# Shaping a minibinder against a Micrococcales acyl-CoA thioesterase

The starting design is a helical, 71-residue minibinder that rests its second and third helices against an acyl-CoA thioesterase from Micrococcales.

Target sequence: MTADLTHVLTMWDGDEASRALGMEATVIEVDHAVVRMTVTAAMVNGHDIAHGGYLFTLADSTFALVCNSGGHPTVAAGADITFIAAARRGDVLVAQGWARASYGRSGLTDVTVTREADGAVIAEFRGRSRTLSSAPTRADEQL

Starting binder: SRAKKIRRLARRILKNMRMEDPRAEKAYKAYIKRLVKKGRFRELKRFAKMLKRKMKKDPKVQKLLEELIKQ

Binder helix 2 lays Ala27, Tyr28 and Tyr31 over a hydrophobic patch formed by target Leu5 and Leu9. Helix 3 follows the target strand from Glu24 to Glu29, pairing a basic side chain with each of those glutamates. All structures and binding outcomes here are computer predictions, not measurements.

Each variant alters the reference, the best binder so far.

## 1. Positions 23 and 34

With asparagine in place of Arg23 and histidine in place of Arg34, the variant underperforms in silico. In reference helix 2, Arg23 hydrogen-bonds to the backbone of target Thr2, while Arg34 only grazes the target. The variant cannot be placed reliably, and neither substitution can be singled out.

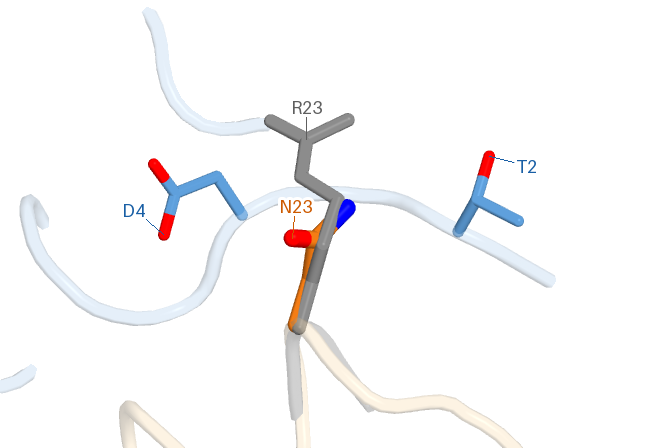
Asparagine (orange) in place of Arg23 (gray), overlaid on the reference pose near target Thr2 and Asp4 (blue). These views use one predicted model apiece and draw its polar contacts as dashes; a bond that most other predictions lack is treated as absent in the text.

## 2. Position 46

Alanine in place of Arg46, in helix 3, is expected to enhance affinity. The arginine forms a salt bridge with target Glu24 but lies near target Arg36; alanine merely brushes the strand. Relief of charge repulsion may outweigh the lost bridge. Ala46 is carried forward.

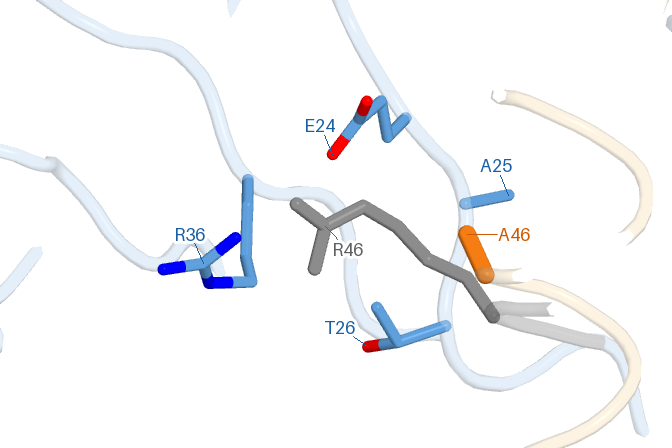
Alanine in place of Arg46, with target Glu24, Ala25, Thr26 and Arg36.

## 3. Position 43

Serine in place of Glu43 gives a far poorer predicted binder. The glutamate, in helix 3, makes a salt bridge with target Arg19. Serine may be too short to reach a polar partner, although its position is uncertain.

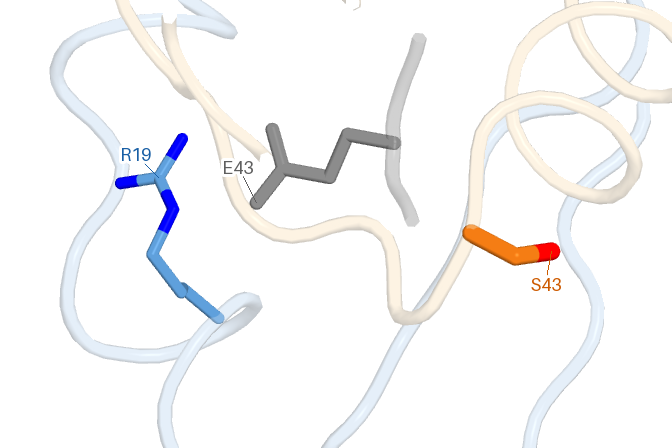
Serine in place of Glu43, overlaid on the reference pose beside target Arg19.

## 4. Position 23

Isoleucine in place of Arg23 is expected to reduce affinity sharply. No dependable pose emerges, but a branched hydrocarbon side chain cannot reproduce arginine's hydrogen bonding to the target Thr2 backbone, a plausible cause.

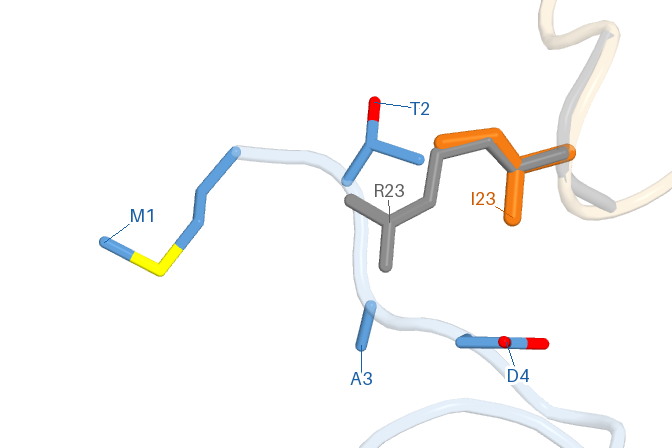
Isoleucine in place of Arg23, near target Met1 through Asp4.

## 5. Positions 47 and 54

Asparagine in place of Phe47, with glutamate in place of Lys54, greatly underperforms in silico. In reference helix 3, Phe47 contacts target Leu9 and Lys54 pairs with target Glu29. Lost hydrophobic contact and charge repulsion could both contribute, though the new geometry is unresolved.

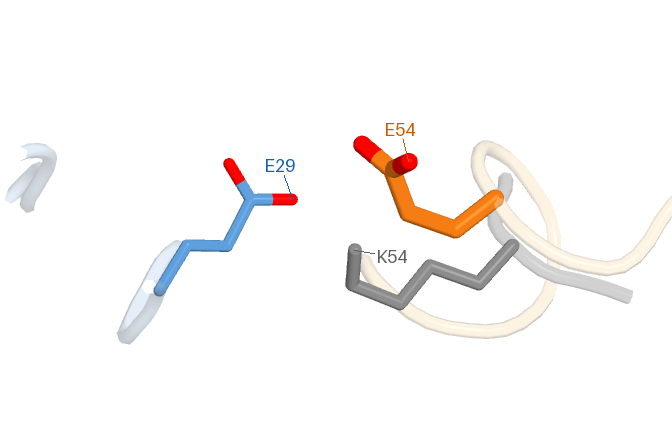
Glutamate in place of Lys54, overlaid on the reference pose beside target Glu29.

## 6. Positions 27 and 43

Tyrosine in place of Ala27 and tryptophan in place of Glu43 make a much poorer predicted binder. Ala27 fits against target Leu5 and Thr6, where a ring may not, and tryptophan cannot keep the salt bridge to target Arg19. Without a trustworthy pose, both explanations remain tentative.

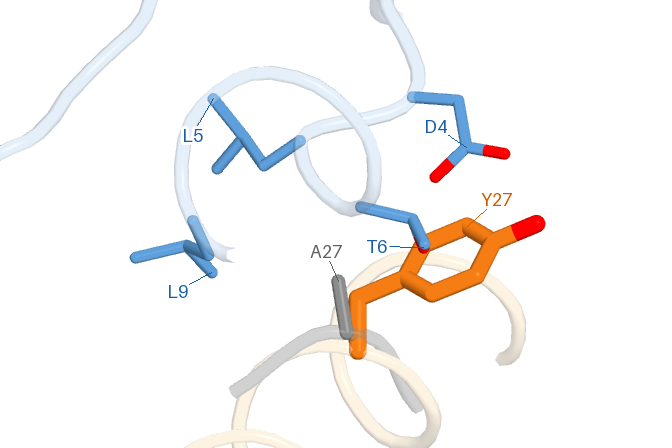
Tyrosine in place of Ala27, overlaid on the reference pose near target Leu5, Thr6 and Leu9.

## 7. Positions 23 and 53

Tyrosine in place of Arg23, with alanine in place of Arg53, is expected to reduce affinity. The arginines hydrogen-bond to the target backbone at Thr2 and Thr26, respectively. Tyrosine scarcely reaches Thr2 and alanine has no lasting contact, so either lost bond could matter.

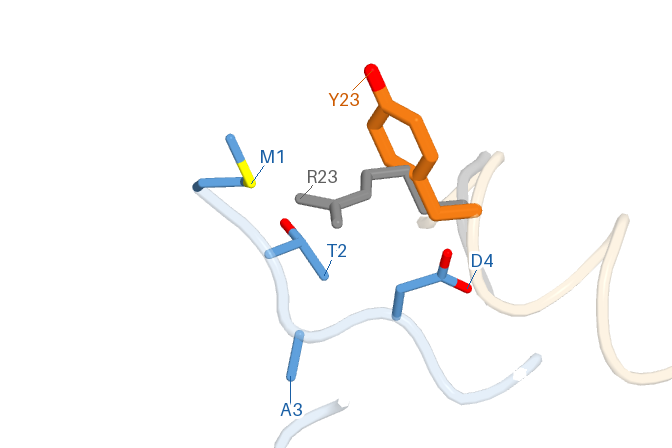
Tyrosine in place of Arg23, near target Met1 through Asp4.

## 8. Positions 42 and 50

With leucine in place of Arg42 and glutamate in place of Met50, the variant underperforms badly in silico. In reference helix 3, Arg42 pairs with target Glu24 and Met50 rests on target Val27 and Ile28. The new pose is uncertain, but losing a salt bridge and putting charge against nonpolar residues may both be costly.

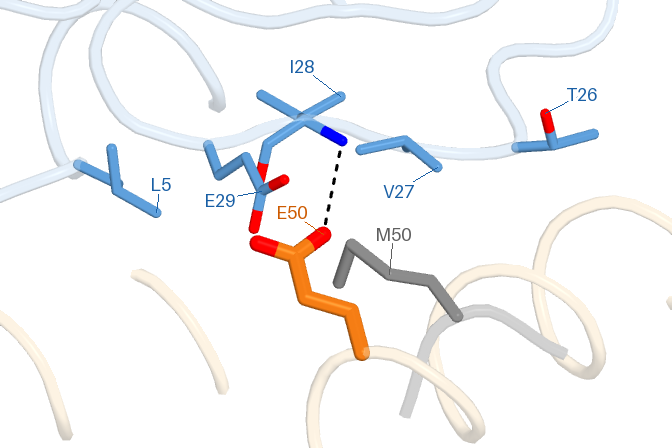
Glutamate in place of Met50, with target Leu5 and Thr26 through Glu29.

## 9. Position 23

Lysine in place of Arg23 leaves predicted affinity about the same. Lysine lies against target Thr2 without the backbone hydrogen bond, suggesting that another long, positive side chain can serve here. The reference keeps arginine.

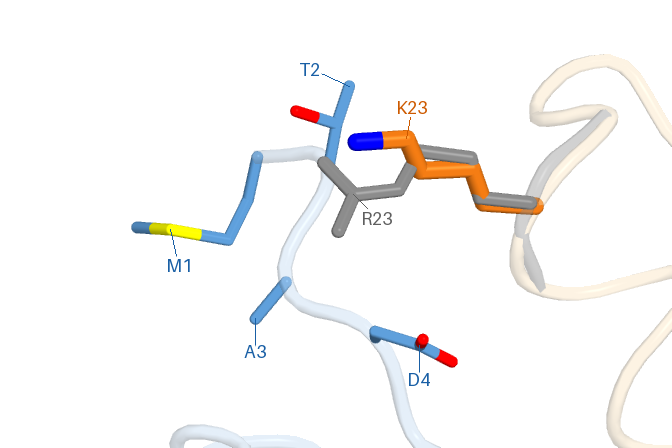
Lysine in place of Arg23, near target Met1 through Asp4.

## 10. Positions 23 and 43

Lysine in place of Arg23, now with glutamine in place of Glu43, outperforms the reference in silico. Here lysine keeps the bond to target Thr2. Glutamine trades the salt bridge with target Arg19 for hydrogen bonds to target Trp12 and the Ala25 backbone; its amide, unlike a carboxylate, can donate as well as accept. Since lysine alone makes little difference, glutamine probably supplies the gain. Both are retained.

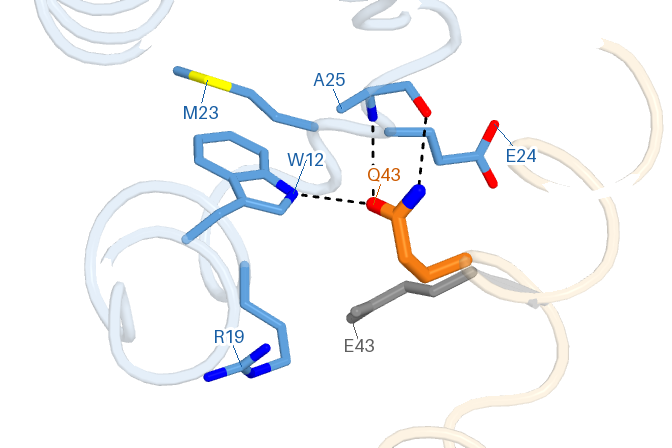
Glutamine in place of Glu43, with target Trp12, Arg19 and Ala25.

## 11. Positions 34 and 38

Leucine in place of Arg34 and arginine in place of Lys38 yield a better predicted binder. In the reference, both helix 2 positions form salt bridges with target Asp13. Now Arg38 keeps its bridge while Leu34 rests against the aspartate, and binder Arg40 loses its bonds to target Glu16 and the Asp13 backbone. Less crowding of positive charge may help, but the effects are not separated. Both substitutions enter the reference.

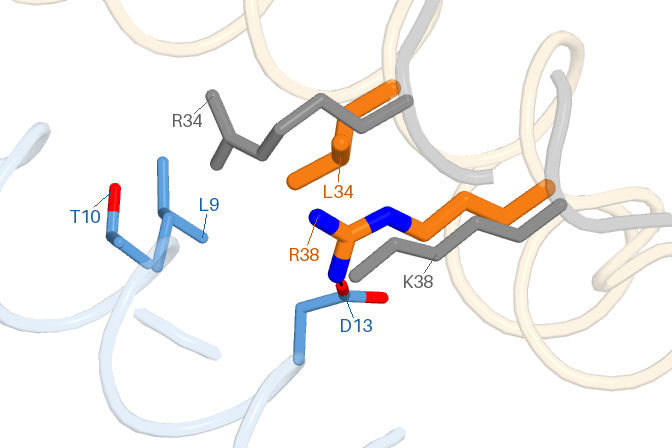
Leucine in place of Arg34 and arginine in place of Lys38, with target Leu9, Thr10 and Asp13.

## 12. Positions 34 and 40

Isoleucine in place of Leu34, with proline in place of Arg40, is expected to reduce affinity greatly. Leu34 touches target Asp13, and Arg40 forms a salt bridge to it from the loop between helices 2 and 3. Proline removes that charge and may distort the loop, while isoleucine suits helices less well. No reliable pose distinguishes these possibilities.

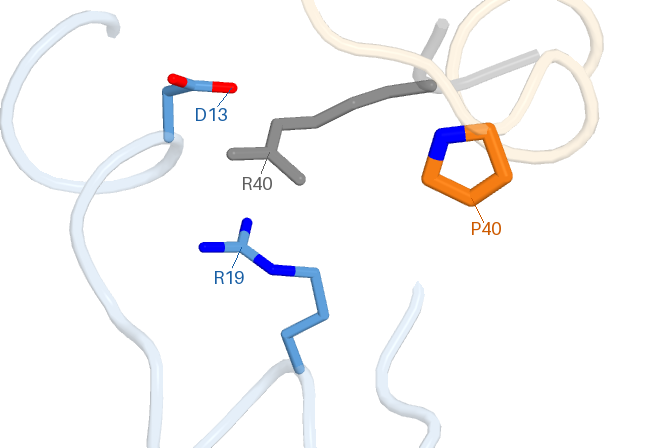
Proline in place of Arg40, overlaid on the reference pose near target Asp13 and Arg19.

## 13. Positions 34 and 38

Serine in place of Leu34 and lysine in place of Arg38 give a poorer predicted binder. Serine replaces leucine's packing with a hydrogen bond to target Asp13, and lysine preserves the salt bridge. Binder Arg40 regains its earlier bonds, while Lys23 loses its bond to target Thr2. These mixed changes do not readily explain the decline.

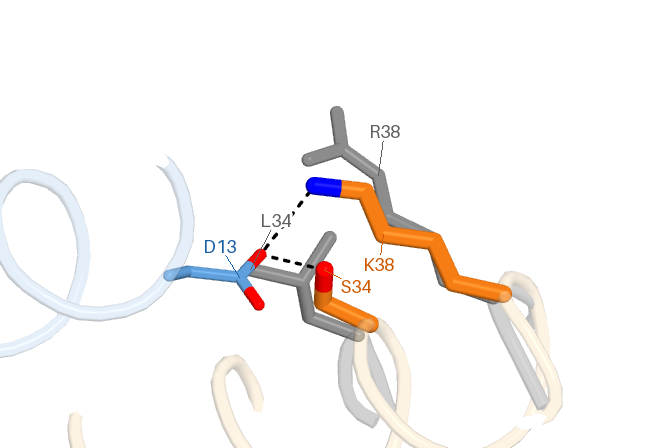
Serine in place of Leu34 and lysine in place of Arg38, beside target Asp13.

## 14. Positions 34 and 46

With arginine in place of Leu34 and valine in place of Ala46, the variant strongly underperforms in silico. Its placement is doubtful. Valine may crowd the target strand that alanine only skims, and arginine may restore excess positive charge around target Asp13.

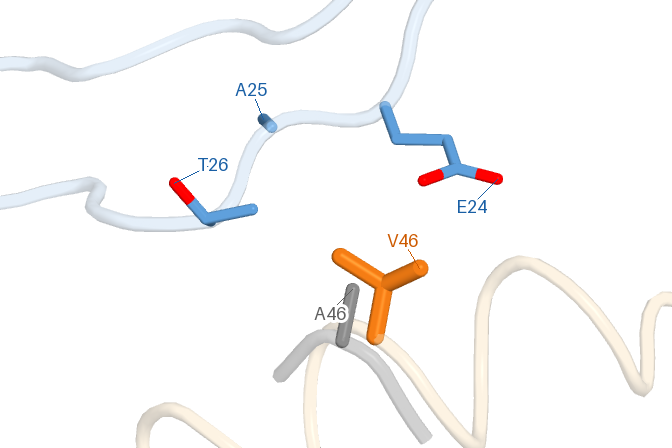
Valine in place of Ala46, with target Glu24, Ala25 and Thr26.

## 15. Position 54

Leucine in place of Lys54 produces a far poorer predicted binder. Lysine lies along target Glu29 and pairs with its charge, whereas leucine hardly meets it. Binder Gln43 also loses its packing against target Ala25. The salt bridge appears important, consistent with variant 5.

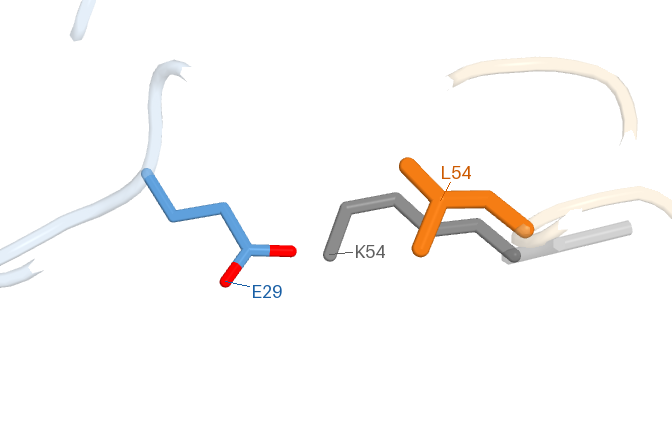
Leucine in place of Lys54, beside target Glu29.

## 16. Positions 34 and 40

Glutamate in place of Leu34 and leucine in place of Arg40 are expected to reduce affinity severely. The binder shifts: both positions leave target Asp13, meeting target Glu24 and Thr26, respectively, and hydrogen bonds to the target backbone at Thr2 and Ile28 disappear. Adding an acid and removing a base beside the aspartate may drive the move.

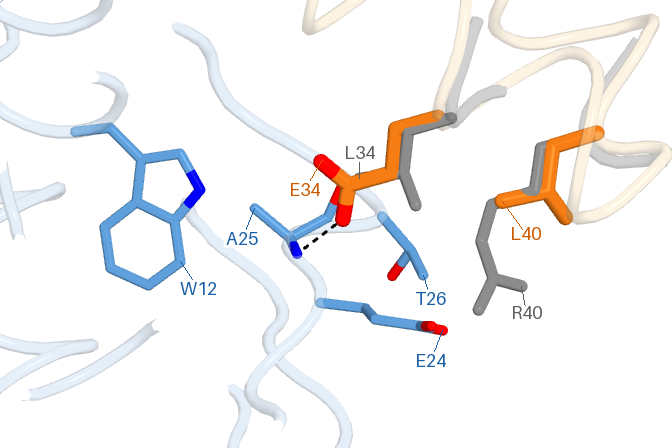
Glutamate in place of Leu34 and leucine in place of Arg40, near target Glu24 and Thr26, with the reference overlaid on the new pose.

## 17. Positions 11 and 14

Lysine in place of Arg11, with alanine in place of Leu14, outperforms the reference in silico. Neither helix 1 position makes sustained contact with the target before or after, so contacts do not explain the gain. Both substitutions are kept.

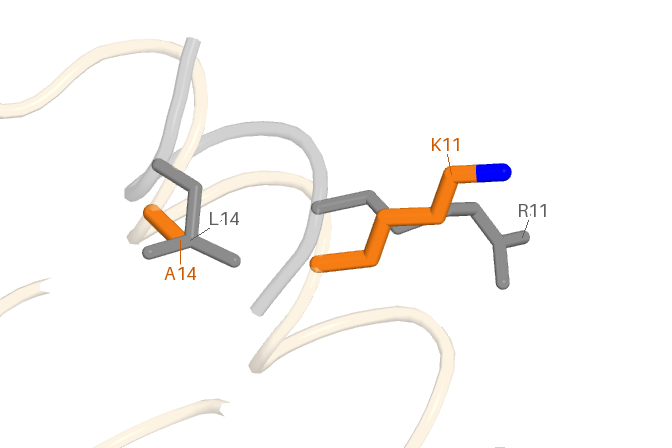
Lysine in place of Arg11 and alanine in place of Leu14, with no target residue nearby.

## What the target wants from a binder

Variant 17 is the best design overall, a far better predicted binder than the start, with a confidently modelled interface. It carries Lys11, Ala14, Lys23, Leu34, Arg38, Gln43 and Ala46.

Final binder: SRAKKIRRLAKRIAKNMRMEDPKAEKAYKAYIKLLVKRGRFRQLKAFAKMLKRKMKKDPKVQKLLEELIKQ

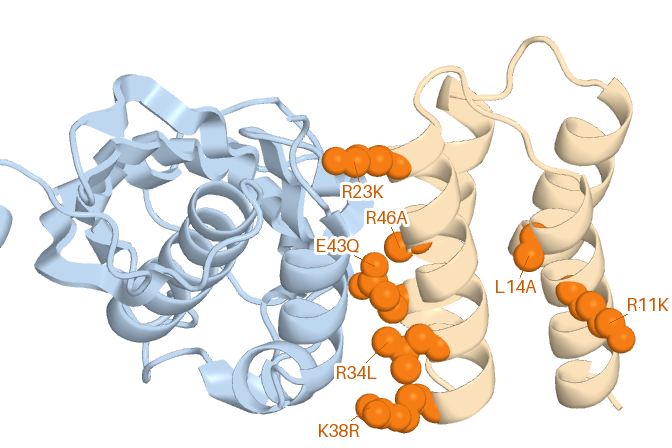
The final complex, with the target pale blue, the binder pale orange and side chains that differ from the start as orange spheres.

The predictions favor a hydrophobic center bordered by well-placed positive charges. Binder Ala27, Tyr28 and Tyr31 cover target Leu5 and Leu9, while binder Met50 covers target Val27. Around them, binder Arg38 and Arg40 pair with target Asp13, Arg42 with target Glu24, and Lys54 with target Glu29. Binder Tyr28 and Arg53 hydrogen-bond to the target strand's backbone.

The predictions also favor lysine or arginine at binder position 23, glutamine at 43, a small alanine at 46, and leucine at 34 together with arginine at 38. They disfavor isoleucine at 23, serine at 43, leucine at 54, and an arginine facing target Arg36. On the less direct evidence of paired substitutions, they also argue against bulk at 27, acids at 34 or 50, a polar residue at 47, and removing the charge at 40 or 42.